Mutating a nanobody against a Fictibacillus polyketide cyclase

The target is a polyketide cyclase/dehydrase and lipid transport protein from Fictibacillus.

Target sequence: MKSLRTECVLPYPVDVVWKVISDTEKHALWNPQIVSIKGECNKGSSLSVCVRSPVGGGVPFRFKASVKDFDSGKKLAWTGGIPGIMTGYHYWELTGLGDQTRVVQGEVFTGLFTSVLSQKRIDTMRPAYESANTGLEDYLKRHF

Starting nanobody, numbered sequentially along the chain: EVQLVESGGGLVQAGGSLRLSCVASGITIRNAALAWYRQPPGNERDWVATIYKGSTGYADSVKGRFTVSRDNAKNTLYLQMNSLEPEDTATYYCWDFENDIWGQGTLVTVSS

All structures here are computed, and the binding outcomes drawn from them are predictions rather than measurements.

Round 1 tests E98V in the binder's CDR3, where Glu98 rests against Val116 on a target helix. The mutation is predicted to be tolerated, with no real gain, and the starting design remains the baseline. Valine keeps that contact and hydrogen-bonds through its backbone to target Arg121, so the charge seems dispensable in this design.

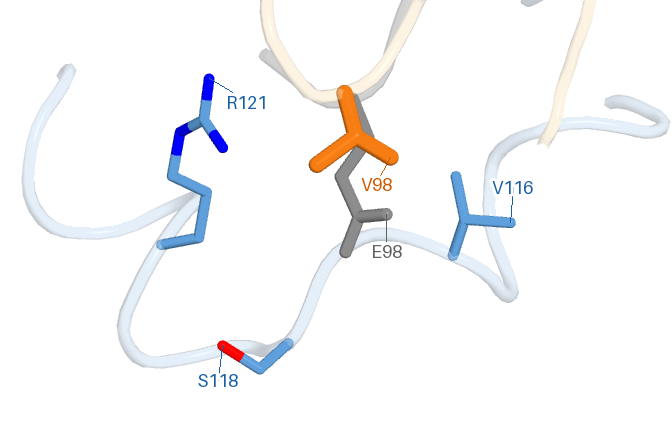
E98V beside target Val116 and Arg121; in all close-ups the old side chain is gray, the new one orange and the target's residues blue. Throughout, dashed lines are the polar contacts of just the one model drawn; some don't hold up in repeat predictions, and the text doesn't count them.

Round 2 makes F97I, also in CDR3. Phe97 touches target Met86, Phe113, Val116 and Leu117, and its backbone bonds to Arg121. The variant ranks about level with the baseline and is not kept. Isoleucine lies against target Ile82 and Ile85 instead, perhaps trading one hydrophobic patch for another of similar value.

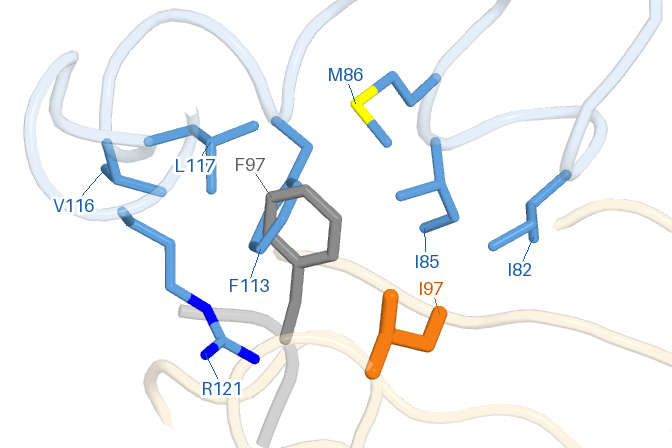
F97I with target Ile82, Ile85, Met86, Phe113 and Val116.

Round 3 introduces G57Y in CDR2, where the glycine has no lasting contact with the target. This design is predicted to bind more tightly and becomes the baseline. Tyr57 covers the target's Pro83–Gly84 loop. Binder Thr50 gains a hydrogen bond to the Pro83 backbone, and binder Ala33 and Trp95 reach target Ile85 and Ile82, while some helix contacts fade. Aromatic rings pack well against proline and exposed backbone, which probably helps seat the binder here.

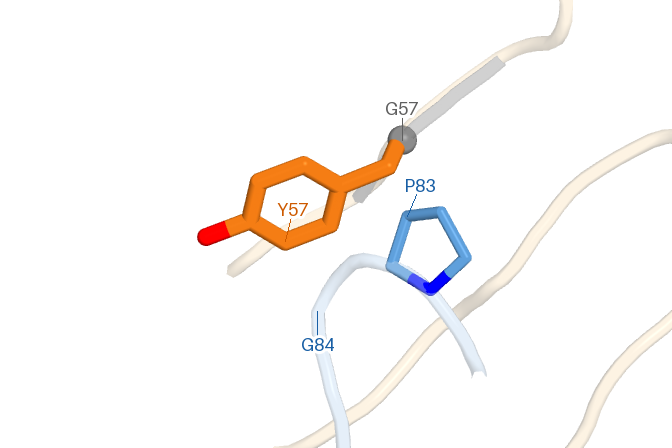
G57Y with target Pro83 and Gly84.

In round 4, Y57F removes the hydroxyl from the ring lying on target Pro83 and Gly84. The variant ranks far worse, so tyrosine stays. No reliable binding pose emerges, and the contacts do not explain why, since the hydroxyl had no identified partner.

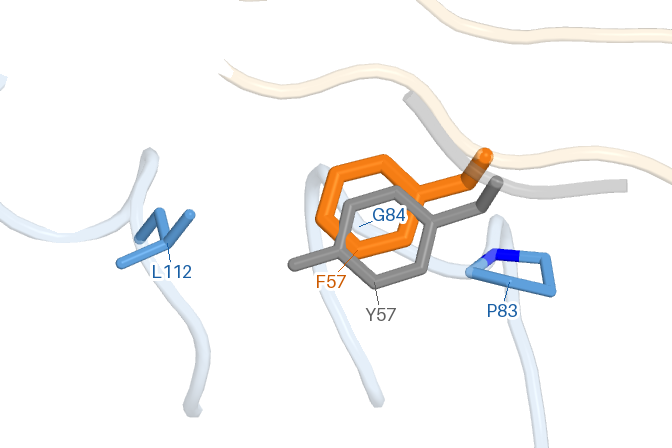
Y57F with target Pro83, Gly84 and Leu112.

Round 5 tries A33S in CDR1, where Ala33 touches target Ile85 and Phe113. The mutation is predicted to be very damaging and is dropped. The complex cannot be modeled with confidence. One possible reason is that a hydroxyl is costly to bury between nonpolar side chains.

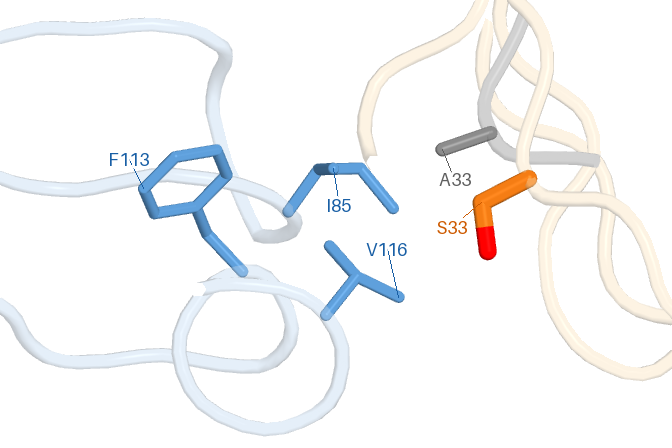
A33S with target Ile85, Phe113 and Val116.

Round 6 puts A33F at the same spot, against target Ile85 and Phe113. It is expected to reduce affinity sharply, and alanine is retained. Again the binder finds no convincing placement. Phenylalanine matches the nonpolar surroundings but may be too large for the space.

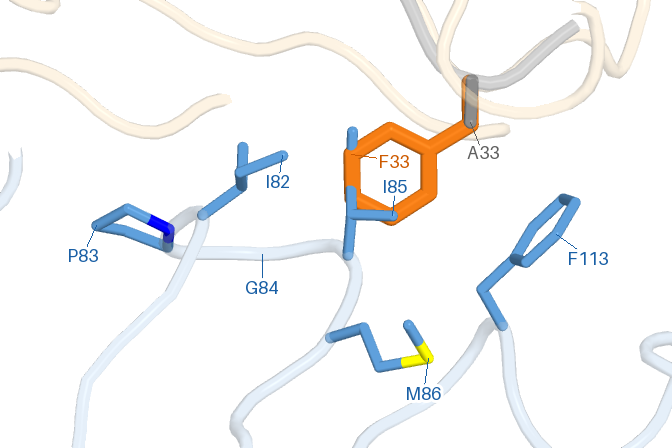
A33F with target Ile82, Ile85, Met86 and Phe113.

Round 7 makes T50I in CDR2. Thr50 contacts target Pro83, Gly84 and Ile85 and hydrogen-bonds to the Pro83 backbone. The variant is predicted to bind more weakly and is set aside. The binder shifts, placing Ile50 against target Ile82, Ile85 and Phe113, while its framework loses contact with target Phe61 and Cys50. Threonine's hydroxyl probably helps fix the orientation in a way that extra hydrophobic surface cannot.

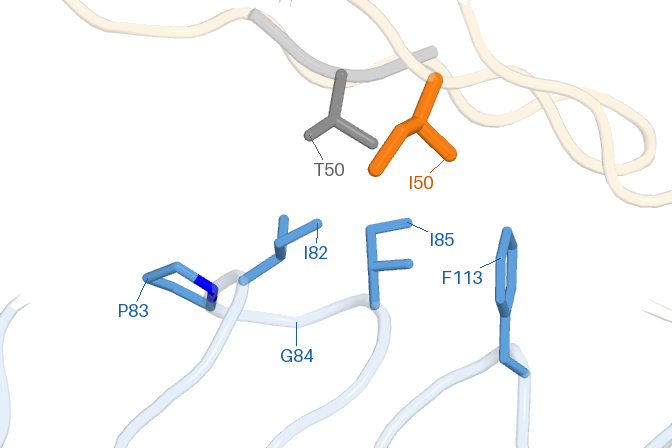
T50I with target Ile82, Pro83, Gly84, Ile85 and Phe113.

Round 8 tests A35V, at a CDR1 alanine that makes no consistent target contact. The mutation is expected to enhance affinity greatly and joins Tyr57 in the baseline. Val35 reaches Ile82 on a target strand, while binder Asp46 and Tyr52 pick up contacts with target Arg62 and Ile85. The added methyl groups likely fill a gap beside Ile82 without crowding it.

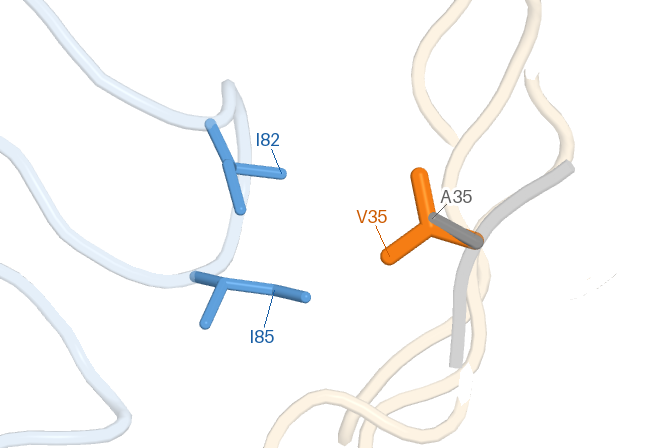
A35V with target Ile82 and Ile85.

Round 9 applies A33L to the alanine still touching target Ile85 and Phe113. The result ranks far below the baseline and is discarded. Leucine meets target Phe113 and Val116, but binder Val35 loses target Ile82, and the backbone hydrogen bond between binder Arg45 and target Arg62 disappears. The bulkier residue seems to lever the binder away from the strands.

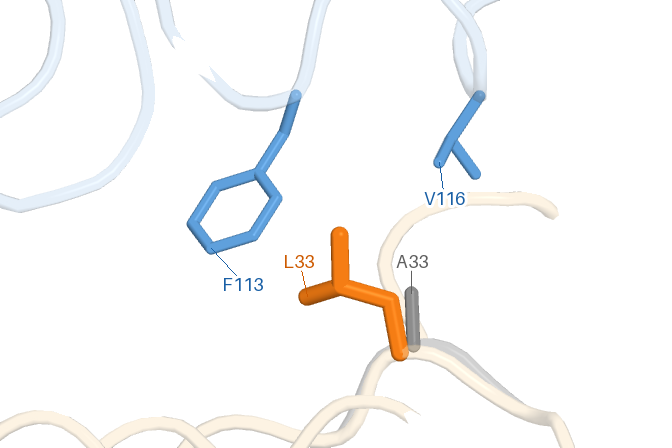
A33L with target Phe113 and Val116.

Round 10 makes D100S in CDR3, where Asp100 now lies against Val55 and Gly56 of a target loop. The mutation is predicted to be advantageous and is carried into the baseline. Ser100 hydrogen-bonds to the backbone of target Pro54 and Val55, and to Arg121. Binder Trp102 and Tyr37 gain bonds to the backbone of target Gly56 and Arg62, respectively, and Tyr37 also reaches Ile82. A small hydroxyl that can both donate and accept probably suits this loop better than a carboxylate, which cannot donate to backbone carbonyls.

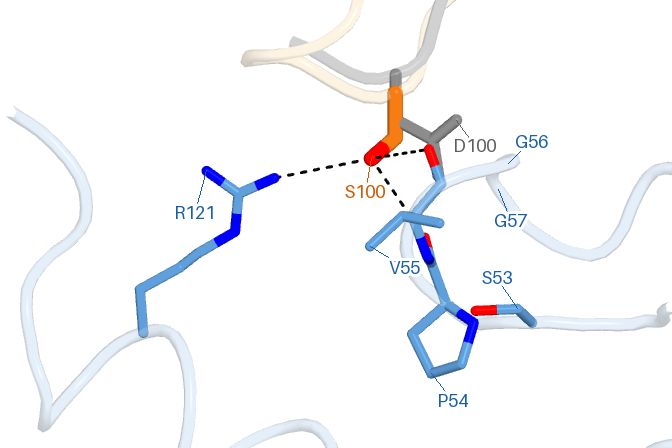
D100S with target Pro54, Val55, Gly56 and Arg121.

Round 11 tests Y57S, replacing the ring over target Pro83 and Gly84. It is expected to hurt badly, and the baseline holds. Serine only grazes those two residues, suggesting that a hydroxyl cannot stand in for a broad ring.

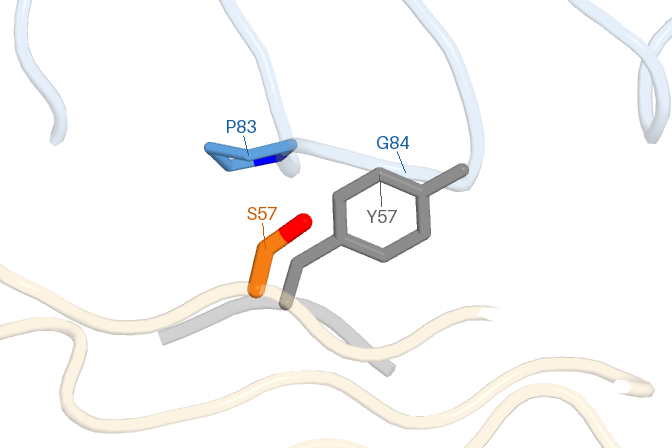
Y57S with target Pro83 and Gly84.

Round 12 tries E98L. In this baseline, Glu98 touches target Phe113 and bonds through its backbone to Arg121. Predicted binding is weaker, so glutamate stays. Leucine preserves both interactions, leaving the decline unexplained by the contacts. Neither hydrophobic replacement tried here has offered an advantage.

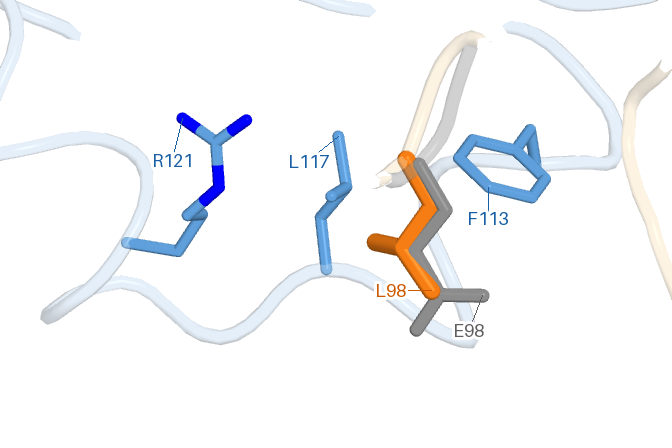
E98L with target Phe113, Leu117 and Arg121.

In round 13, Y52G removes a CDR2 side chain that spans target Ile85, Leu112 and Phe113. The design ranks worse and is not adopted. Glycine makes only glancing contact with Phe113, and binder Tyr37 loses its hold on target Arg62 and Ile82. A few new contacts form nearby, but apparently do not replace a ring bridging strand and helix.

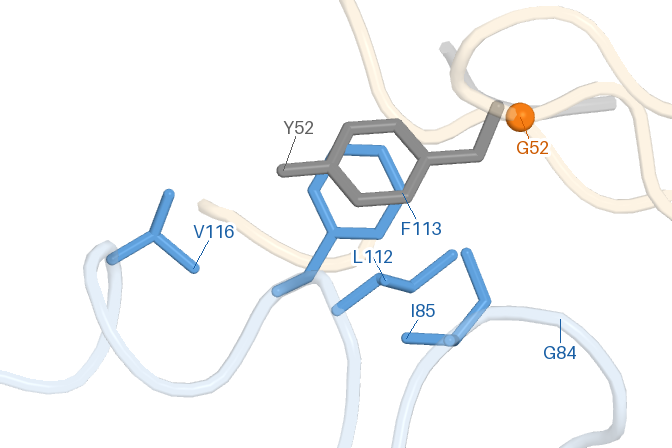
Y52G with target Ile85, Leu112 and Phe113.

Round 14 makes Y57W at the tyrosine covering target Pro83 and Gly84. Predicted affinity is essentially unchanged, and the baseline stays. Tryptophan covers the same pair, so its larger ring seems to fit without finding anything more to grip.

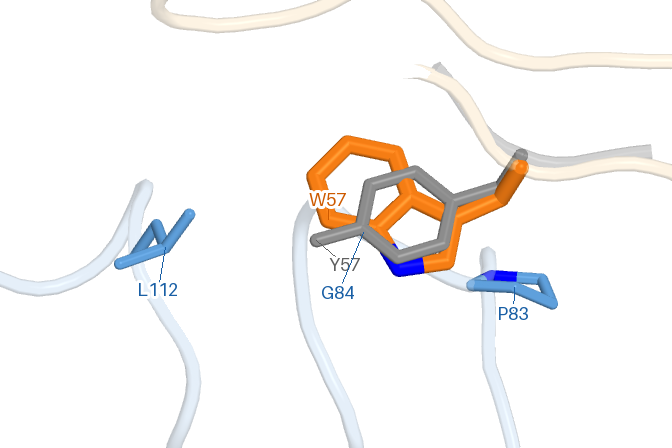
Y57W with target Pro83, Gly84 and Leu112.

Round 15 introduces F97Y. Phe97 now sits among target Val55, Ile82, Ile85, Met86 and Phe113. The mutation is predicted to be severely damaging and is rejected. No dependable pose is found. The site is nonpolar and accepted isoleucine in an earlier design, so an added hydroxyl may lack both room and a partner.

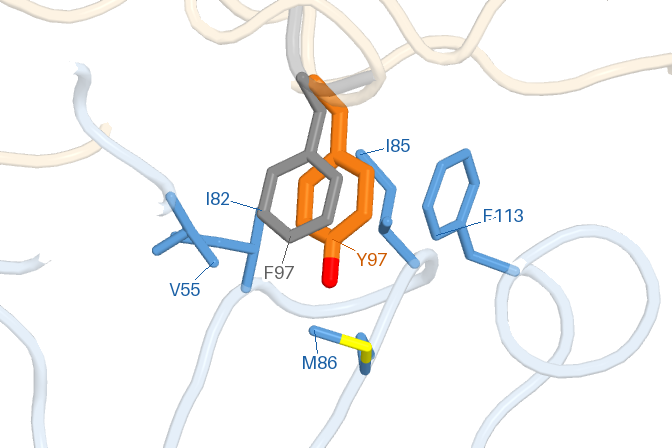
F97Y with target Val55, Ile82, Ile85, Met86 and Phe113.

Round 16 repeats Y57F, on the ring over target Pro83 and Gly84, now with Val35 and Ser100 in the binder. It ranks about the same as the baseline, which keeps tyrosine. Phenylalanine holds both contacts, so the hydroxyl appears unnecessary here. The contrast with round 4 may mean that an interface better anchored elsewhere absorbs small changes more easily.

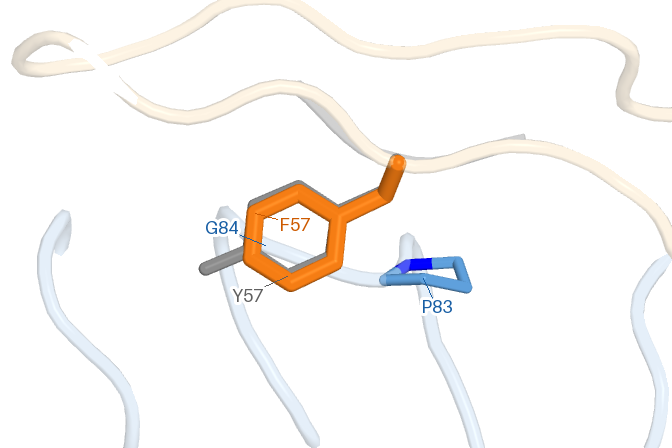
Y57F with target Pro83 and Gly84.

Round 17 tests Y52R, at the tyrosine touching target Ile85, Leu112 and Phe113. The mutation is expected to reduce affinity and is left out. Arginine merely brushes target Gly84, Ile85, Leu112 and Val116, while binder Ala33 and Tyr37 lose their contacts with target Ile85 and Ile82. Like glycine, this flexible, charged side chain probably fails to supply the flat surface the patch favors.

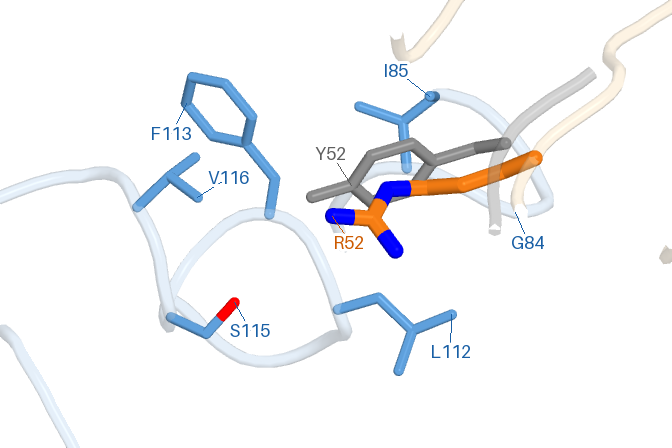
Y52R with target Gly84, Ile85, Leu112 and Val116.

Round 18 returns to A33F, with Ala33 now touching only target Ile85. The variant is predicted to bind much more weakly, and alanine remains. The ring reaches target Ile85, Leu112, Phe113 and Val116, but binder Val35 and Tyr37 both lose target Ile82, and Tyr37 loses its bond to target Arg62. As with leucine, new helix contacts seem to come at the cost of more valuable ones on the strands.

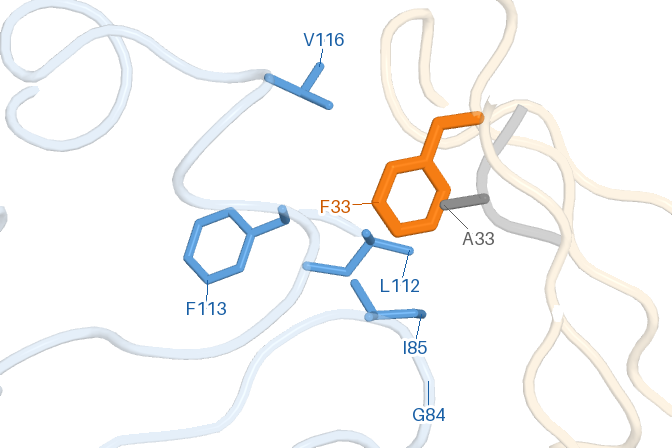
A33F with target Ile85, Leu112, Phe113 and Val116.

The best design is the baseline from round 10, carrying G57Y, A35V and D100S. It ranks far better than the starting nanobody, and its interface is modeled with confidence.

Final sequence: EVQLVESGGGLVQAGGSLRLSCVASGITIRNAALVWYRQPPGNERDWVATIYKGSTYYADSVKGRFTVSRDNAKNTLYLQMNSLEPEDTATYYCWDFENSIWGQGTLVTVSS

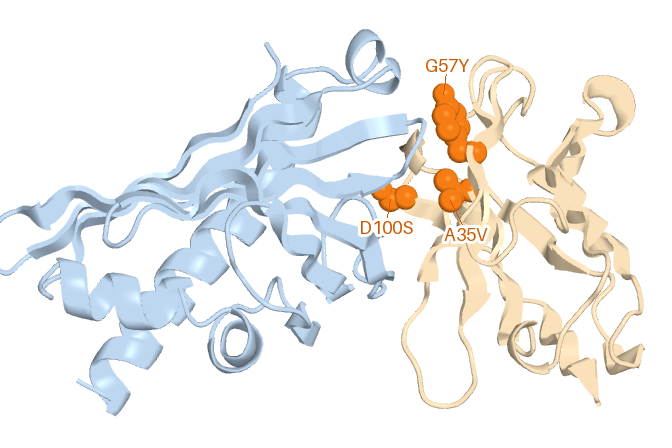
The final complex, with the target pale blue, the binder pale orange and the side chains that differ from the start as orange spheres.

The predictions favor a binder that fits closely around the target's stretch from Ile82 to Met86. Binder position 35 benefits most, with valine reaching target Ile82 alongside binder Tyr37 and Trp95. Position 97 suits a nonpolar side chain such as phenylalanine, and position 52 suits a tyrosine linking target Ile85 to Leu112 and Phe113. Position 57 favors an aromatic ring over the target's Pro83–Gly84 loop: tyrosine and tryptophan serve alike, as does phenylalanine in the improved design.

Where the target offers backbone, the predictions favor small hydroxyl side chains: binder Thr50 for target Pro83, and binder Ser100 for target Pro54 and Val55. The framework contributes too, with binder Glu44 forming a salt bridge to target Arg62 and binder Arg45 pairing with its backbone, though neither was mutated.

The predictions argue against added bulk or polarity at binder position 33, where alanine outranks everything tried. They also disfavor a hydroxyl on the ring at 97, glycine or arginine at 52, serine at 57, isoleucine at 50 and leucine at 98. Extra hydrophobic contact is expected to help where it fills an empty space, and to hurt where it pulls the binder away from target Ile82 and Arg62.